# Refining a nanobody against ribosomal protein uS9

The starting design was a 117-residue nanobody set against small ribosomal subunit protein uS9 from Planctomycetia. All structures and binding outcomes here were computed, not measured.

Target sequence: MVAPKKDTLTGEALGTGRRKTSVARVRVRAGSGKVTINGRDLLHYFPRIEDQRNVLDALDLTGQREAVDVNIRVAGGGLTGQSGACKMGLARALISHNGELFGPLRDNNFLTRDSRMKERKKYGLRGARRGVQFSKR

Starting nanobody: QVQLVESGGGLVQAGDSLRLSCAASGRTSGLDAMGWFRQAPGKERERVASIRLDSGYTDYADSVKGRFTISRDNAKRTLYLQMNTLKPEDTAVYYCAAEDIDDEMYWGQGTQVTVSS

Predicted complex (target, then binder):
């Protein structure tokens, strides 16, 4: 069980995540679903859907999307590295917020630095994103 | 450097109200949260209430919910704690605290609140 980390003054649940040179410091508290990154809302900070999913997937998996507010300060690297750092930091902060979330987050590889291998794509789908229609290219 | 000075403590009777103030001076532009702690004789210091300066998000210890209200006057750089329906167990030295963006904590010297039955 990951020990909870809380801000001594505010009681907010804390989590830090890293990806390449990016570092994300995440705060989670009971709320209504507001997600703020470096003072901007999620969709404005991360315009690419893949980066948005890196933040939202943990909230969706744990059913917390409308139960918490999330504040993130992230620095270093490019936006893709930053969104990966946010993913790990948010998972850790969610566990600090509610320890019962540890199992689901661990089992879905939100607590490892590189989770791309958790999904076995034997490349039956490798060309799907680029037109994997068996007779066309 | 941040300096915090509490005021408004005193001796009151159970059921009374009291308002504590905390004036912040120095490099206050880097602060992102403030709050109140208290320490009763023979007990460890405990968090009472906090407020995020950027969002206004507040949090309270269970023992004071519904009775205490934290607020801030941004123009005066002053933090307040309104304490209603005071009980003898609220007797303590009350400390103002602040936290900067780097999570460094700053403390006031405290003000005594005594609630007699």
């Amino acid at each position: 069980m990951v020990a909870p980390k809380k801000d001594t003054l505010t009681g907010e649940a804390l989590g830090t995540g890293r990806r390449k040179t990016s570092v994300a410091r995440v705060r989670v508290r009971a709320g209504s679903g507001k997600v703020t990154i470096n003072g901007r809302d999620l969709l404005h900070y991360f315009p690419r859907i893949e980066d948005q999913r890196n933040v939202l997937d943990a909230l969706d998996l744990t059913g917390q999307r409308e139960a918490v507010d999330v504040n993130i300060r992230v620095a270093g690297g490019g936006l893709t590295g930053q969104s990966g750092a946010c993913k790990m930091g948010l998972a850790r902060a969610l566990i600090s917020h509610n320890g019962e979330l540890f199992g689901p987050l661990r089992d879905n590889n939100f607590l490892t630095r590189d989770s791309r291998m958790k999904e076995r794509k034997k490349y039956g789908l490798r060309g799907a994103r680029r037109g994997v229609q068996f007779s066309k290219r | 450097q941040v300096q915090l000075v509490e005021s408004g403590g005193g001796l009151v009777q159970a059921g009374d109200s009291l308002r504590l103030s905390c004036a912040a001076s120095g490099r206050t532009s880097g602060l992102d949260a403030m709050g109140w702690f208290r320490q009763a004789p023979g007990k460890e210091r405990e968090r009472v209430a906090s407020i995020r300066l950027d969002s206004g998000y507040t949090d309270y210890a269970d023992s004071v919910k519904g009775r205490f209200t934290i607020s801030r006057d941004n123009a005066k750089r002053t933090l307040y704690l309104q304490m209603n329906t005071l009980k003898p167990e609220d007797t303590a030295v009350y400390y103002c605290a602040a936290e900067d963006i780097d999570d460094e904590m700053y403390w006031g010297q405290g003000t005594q609140v005594t609630v007699s039955s």

Residues are numbered sequentially along each chain, without an antibody numbering scheme. The nanobody lay across a loop and an arginine-rich set of strands. Its Phe37, Arg47, Ser50 and Met105 gathered around the target's loop residue Leu9, while its Asp32, Arg52 and Asp103 formed salt bridges with the target's Arg73, Glu12 and Arg27, respectively. Each candidate carried replacements in the current lead, initially this design.

## Candidate 1

Y57P/D59K/I101L changed residues that rested on the target's Arg29, grazed Thr10 and packed against Arg73, respectively. The variant's predicted affinity sank below the current lead's. Pro57 still met Arg29 and Leu101 gained a backbone hydrogen bond to the target's Arg25, but the binder's Ser50 stopped packing on Thr10. Proline may also have strained CDR2.

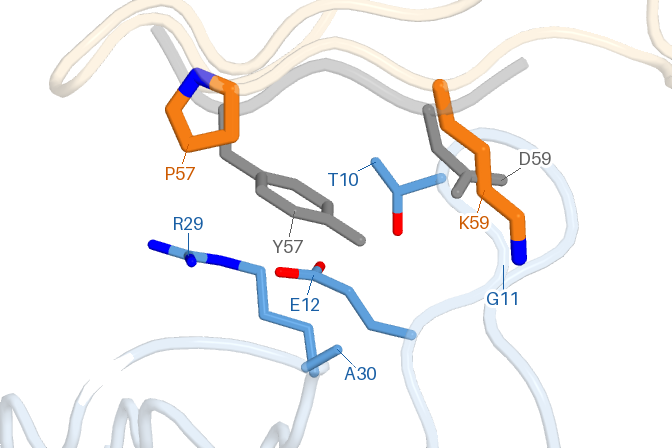
Y57P/D59K near the target's Thr10 and Arg29, with old side chains gray, new ones orange and target residues blue. The close-ups each come from a single predicted structure, whose polar contacts are dashed; a bond that most other predictions lack is treated as absent in the text.

## Candidate 2

In S55T/E99R/D103W, Ser55 had brushed the target's Arg29. Both acids had sat near its like-charged Asp7, with Asp103 also bridging to Arg27. The predicted binding verdict: improved, making this the current lead.

Thr55 still only brushed Arg29, but Arg99 formed a salt bridge with the target's Asp7 and a hydrogen bond to Thr8. Trp103 lay across the target's Leu14, Arg25 and Arg27. Turning repulsion into attraction and covering arginines with an aromatic ring plausibly both helped.

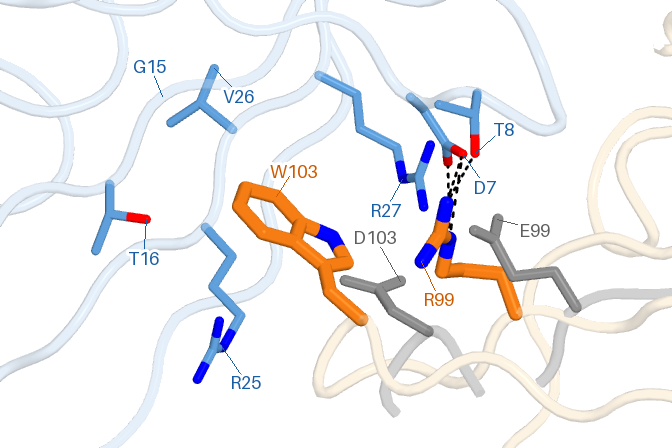
D103W/E99R by the target's Asp7, Thr8, Arg25 and Arg27.

## Candidate 3

G35L/T55S/D59S altered light contacts with the target's Leu9, Arg29 and Thr10, respectively. The model expected binding to fall sharply and found no reliable pose. Leucine may have crowded a spot where glycine left room for the target's loop.

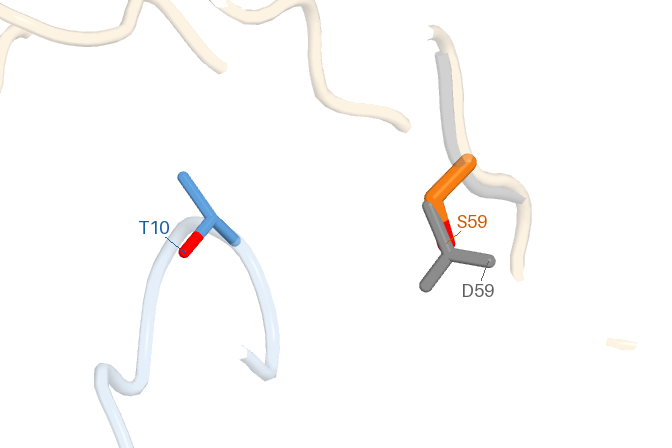
D59S near the target's Thr10, overlaid on the earlier pose.

## Candidate 4

In A33L/S50G/D102I, Ala33 had skimmed the target's Leu9 and Thr10, Ser50 had hydrogen-bonded to Leu9's backbone, and Asp102 had grazed Arg25. Predicted affinity dropped far below the current lead's, with no dependable placement. Losing the serine hydroxyl may have loosened the hold on the loop.

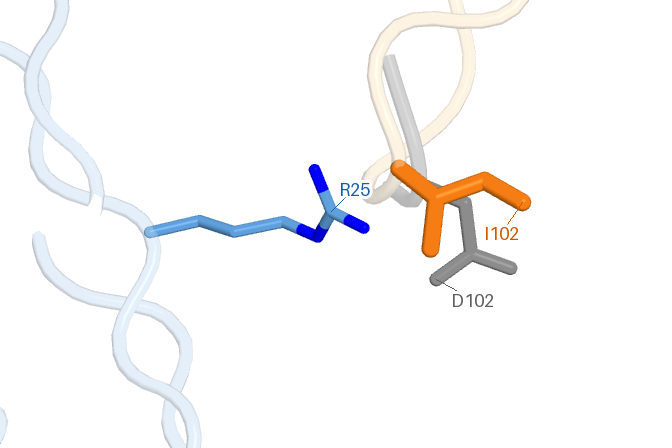
D102I near the target's Arg25, overlaid on the earlier pose.

## Candidate 5

Y57D/A98P/D102T replaced a ring resting on the target's Arg29 and two residues just reaching Leu9 and Arg25. Predicted binding worsened greatly, and the pose was uncertain. Proline could have distorted the base of CDR3.

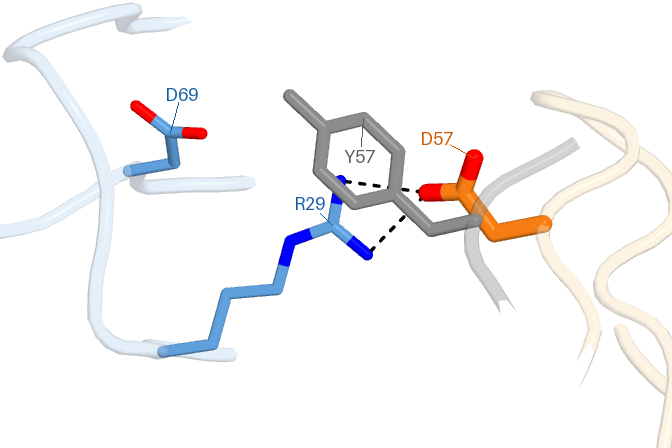
Y57D beside the target's Arg29 and Asp69.

## Candidate 6

T55S/Y57R/W103D changed two residues by the target's Arg29 and the tryptophan covering Leu14, Arg25 and Arg27. The model expected binding to fall steeply.

Ser55 had no stable contact. Arg57 bridged to the target's Asp69 but lay against the like-charged Arg29, while Asp103 paired with Arg25 and Arg27. The new salt bridges evidently did not suffice, and the contacts left the size of the drop unexplained.

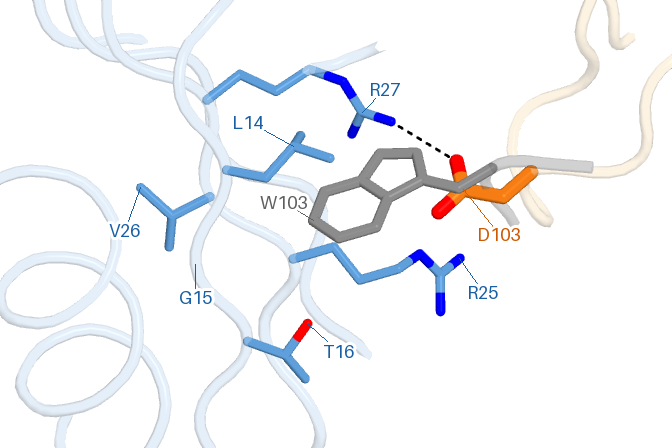
W103D by the target's Leu14, Arg25 and Arg27.

## Candidate 7

In R52Q/D54N/R99L, Arg52 had paired with the target's Glu12, Asp54 had hydrogen-bonded to Asn71, and Arg99 had held Asp7 and Thr8. Predicted affinity sank far below the current lead's, without a credible pose. Removing two salt bridges at once may have cost too much.

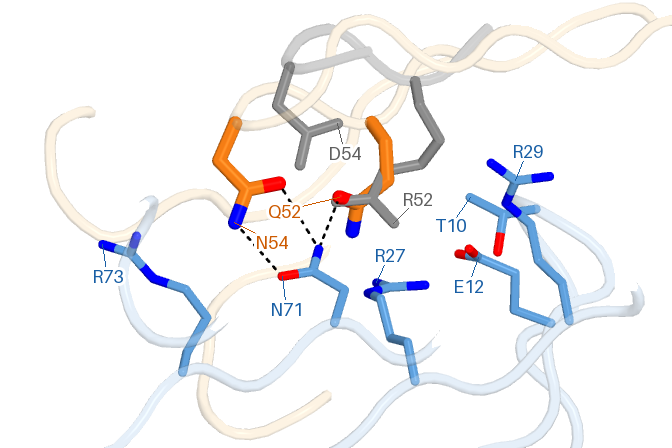
R52Q/D54N near the target's Glu12 and Asn71.

## Candidate 8

In A97Y/I101D/M105S, Ala97 had grazed the target's Leu9, Met105 had packed against it, and Ile101 had skimmed Arg25 and Arg73. The computed verdict was much worse binding, with no settled pose. A bulky tyrosine and a short, polar serine may have spoiled the fit around Leu9.

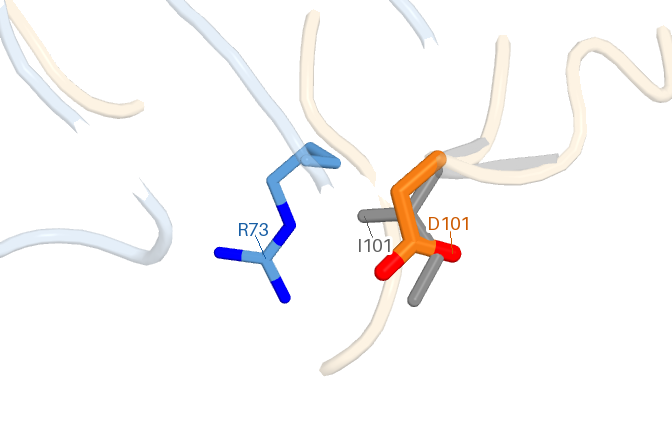
I101D near the target's Arg73, overlaid on the earlier pose.

## Candidate 9

G35R/Y57K/R99L replaced residues that brushed the target's Leu9, rested on Arg29 and paired with Asp7, respectively. The model expected binding to fall heavily and could not place the binder reliably. Arginine was probably a poor neighbor for the nonpolar Leu9, and leucine offered Asp7 no charge.

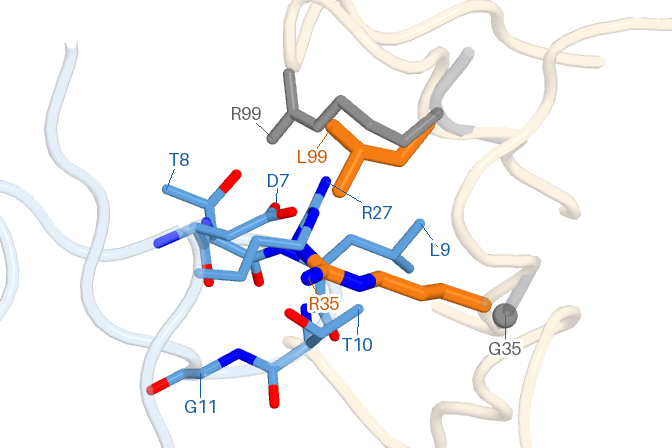
R99L/G35R near the target's Asp7 and Leu9, overlaid on the earlier pose.

## Candidate 10

T55Y/A98W/W103D changed faint contacts with the target's Arg29 and Leu9, plus the ring over Leu14, Arg25 and Arg27. Predicted affinity stayed about level, and the current lead was kept.

Tyr55 reached the target's Lys34, Trp98 found no steady partner, and Asp103 again bridged to Arg25 and Arg27. Tryptophan at 103 thus appeared dispensable in this setting, perhaps because the new packing compensated.

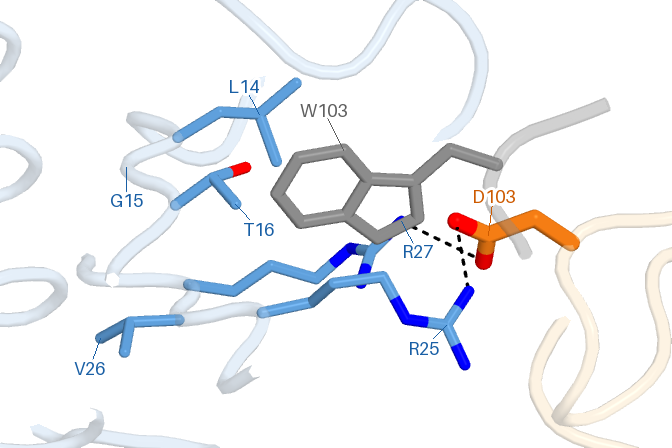
W103D among the target's Leu14, Thr16, Arg25 and Arg27.

## Candidate 11

In G35L/D54N/R99Q, Gly35 had bordered the target's Leu9, Asp54 had bonded to Asn71, and Arg99 had paired with Asp7. Predicted binding worsened sharply, leaving no trustworthy pose. Glutamine, though polar, could not restore the salt bridge, and crowding at 35 was again plausible.

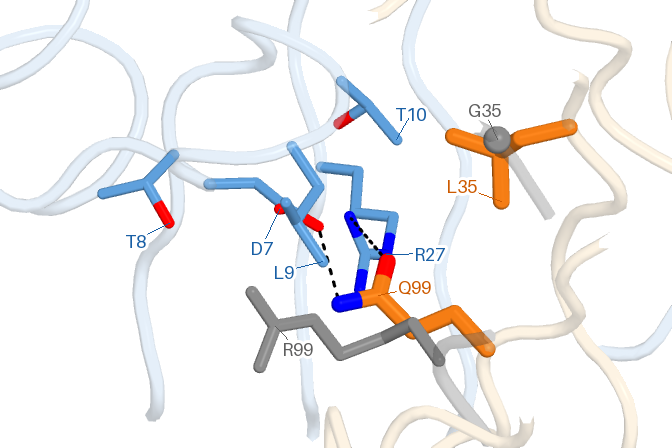
R99Q/G35L near the target's Asp7, Thr8 and Leu9.

## Candidate 12

In A33V/T55M/Y57R, Ala33 had skimmed the target's Leu9 and Thr10, while Thr55 grazed Arg29 and Tyr57 rested on it. The model expected binding to rise, and this became the current lead.

Val33 packed against Leu9 and Thr10, Met55 had no steady contact, and Arg57 lay on Arg29 despite their like charges. The binder's Asp32 gained a salt bridge with the target's Arg27. A snugger fit around the loop may have contributed, though no replacement was tested alone.

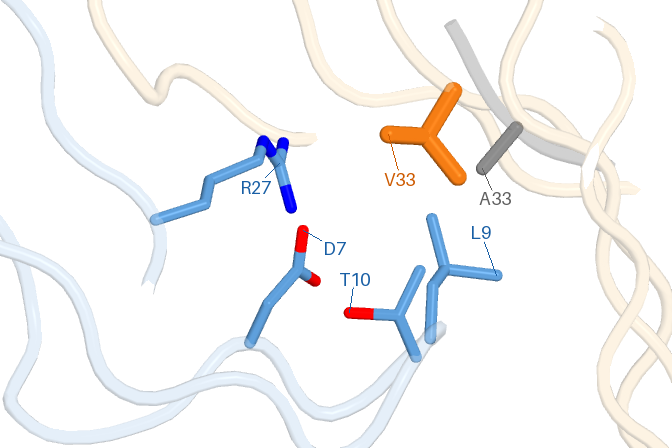
A33V beside the target's Leu9 and Thr10.

## Candidate 13

In S50N/R52K/R99L, Ser50 had bonded to the backbone of the target's Leu9, Arg52 had engaged Glu12, Arg27 and Asn71, and Arg99 had paired with Asp7. Predicted affinity fell far below the current lead's, with no convincing pose. Both ties to the loop, at 50 and 99, were probably disrupted.

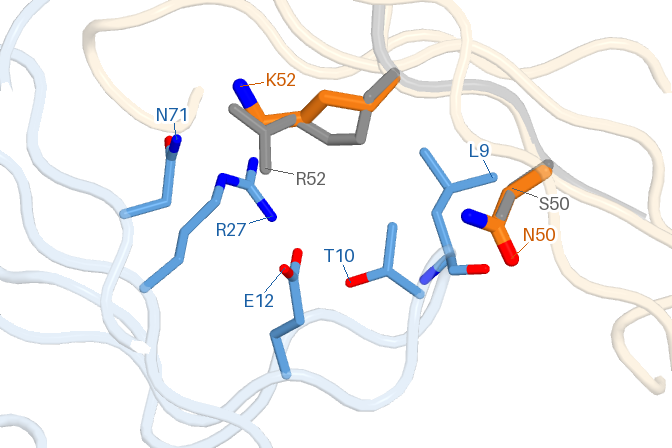
R52K/S50N near the target's Leu9, Glu12 and Asn71, overlaid on the earlier pose.

## Candidate 14

In D54R/D59Q/M105I, the aspartates had by now paired with the target's Arg73 and Arg29, and Met105 had packed on Leu9. The modelled verdict was far weaker binding and an uncertain pose. Both acids were gone, and Arg54 probably repelled Arg73.

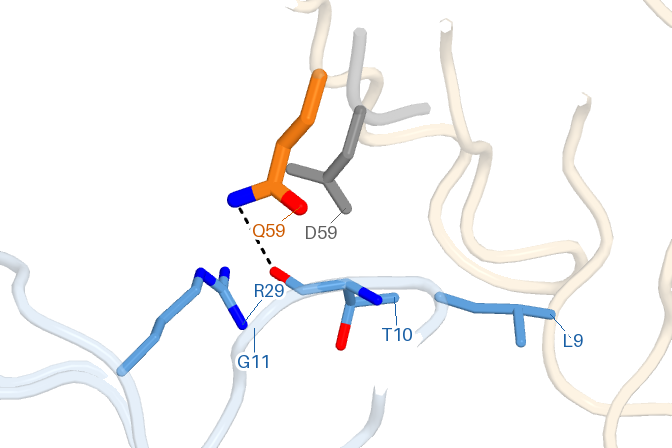
D59Q near the target's Thr10 and Arg29.

## Candidate 15

G35E/D54I/D102G replaced the glycine by the target's Leu9 and the acids bridging to Arg73 and Arg25. The model expected binding to fall markedly and gave no reliable pose. Neither isoleucine nor glycine could pair with arginine, and glutamate may have intruded on the loop.

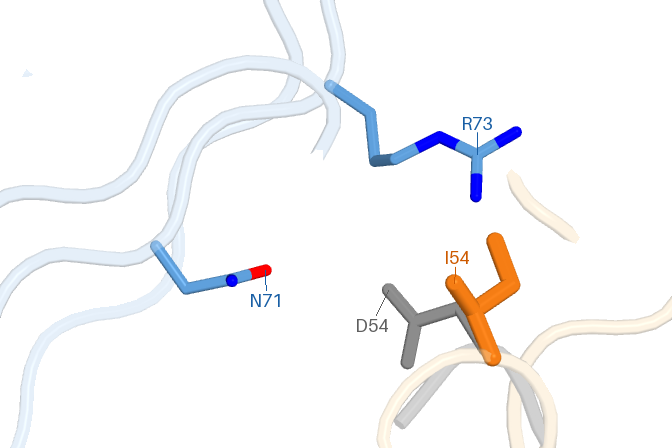
D54I near the target's Asn71 and Arg73, overlaid on the earlier pose.

## Candidate 16

In S50D/D59N/R99K, Ser50 had bonded to the backbone of the target's Leu9, Asp59 had paired with Arg29, and Arg99 with Asp7. Predicted affinity sank well below the current lead's, a large loss.

Lys99 kept the Asp7 bridge, and Asp50 took over Arg29, which Asn59 only grazed. However, Asp50 lacked serine's hydrogen bond and packing with Leu9, a likely contributor to the drop.

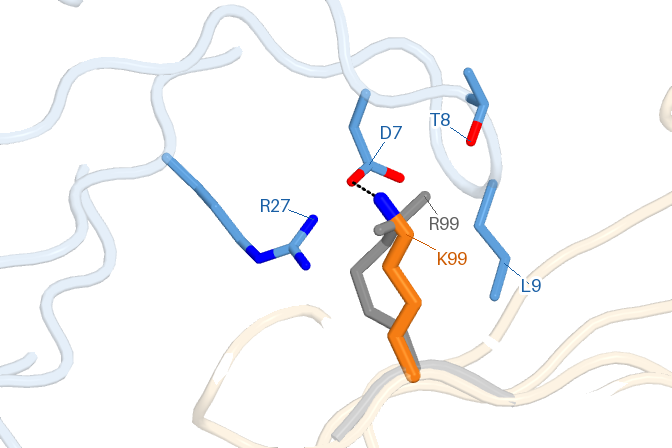
R99K near the target's Asp7 and Leu9, with the old binder overlaid on the new pose.

## Candidate 17

In D32N/G35S/E104R, Asp32 had bridged to the target's Arg27, while Gly35 and Glu104 had brushed Leu9 and Met1. Predicted binding worsened greatly, with no secure pose. Shedding two acids and adding an arginine probably suited this basic surface poorly.

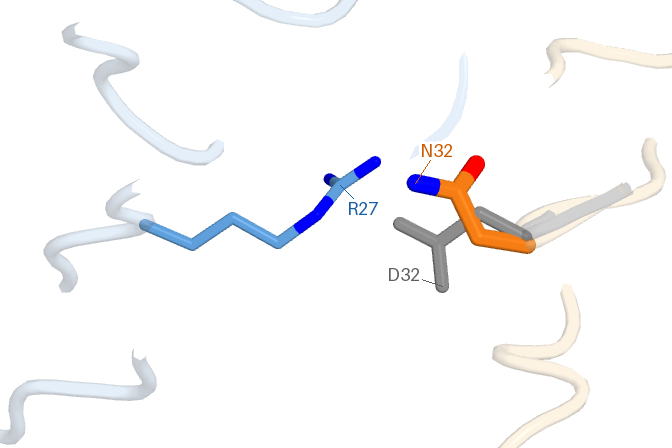
D32N near the target's Arg27, overlaid on the earlier pose.

## Candidate 18

In V33A/R52N/R57Y, Val33 had packed on the target's Leu9 and Thr10. Arg52 had engaged Glu12 and Asn71 while pressing against Arg27, and Arg57 had lain on Arg29. The model expected binding to rise, making this the current lead.

Ala33 touched the loop only lightly. Asn52 hydrogen-bonded to the target's Glu12 and Asn71, while Tyr57 packed on Arg29 and bonded to Asp69. The backbones of the binder's Ser29 and Leu31 gained hydrogen bonds to the target's Arg73. Keeping polar contacts while removing two positive charges near arginines probably helped.

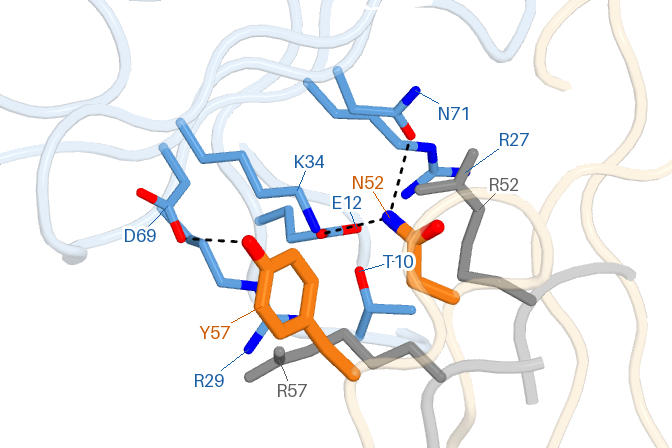
R52N/R57Y by the target's Glu12, Arg29, Asp69 and Asn71.

## The final design

Candidate 18 was the best overall, with a confidently modelled interface and far better predicted binding than the start. Its net replacements were R52N/S55M/E99R/D103W, and Met55 now packed on the target's Lys34, Thr36 and Asn71.

Final nanobody: QVQLVESGGGLVQAGDSLRLSCAASGRTSGLDAMGWFRQAPGKERERVASINLDMGYTDYADSVKGRFTISRDNAKRTLYLQMNTLKPEDTAVYYCAARDIDWEMYWGQGTQVTVSS

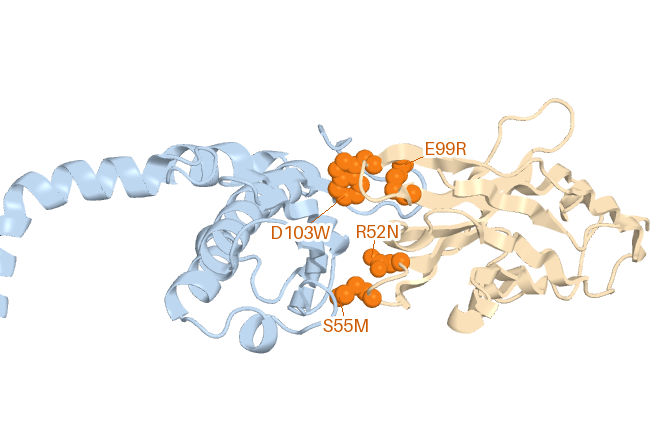
The final complex, with the target pale blue, the binder pale orange and side chains differing from the start as orange spheres.

## What this target wants

Because replacements came in groups, each position's role remains an inference. Around the target's Leu9, the predictions favored nonpolar packing from the binder's Phe37 and Met105, with Arg47 and Ser50 bonding to the loop's backbone. They favored small residues nearby: glycine at 35, and alanine or valine at 33. The target's Asp7 was best met by Arg99.

On the strands, the predictions favored binder aspartates at 32, 54, 59 and 102, facing the target's Arg27, Arg73, Arg29 and Arg25, respectively. Neutral Asn52 suited the target's Glu12 and Asn71, Tyr57 suited Arg29 and Asp69, and Trp103 covered Leu14, Arg25 and Arg27, although aspartate there was tolerated once.

The changes to avoid, each seen only in candidates predicted to bind far worse, were enlarging the binder's Gly35, replacing Ser50, neutralizing Arg99 and removing the acids that faced the target's arginines.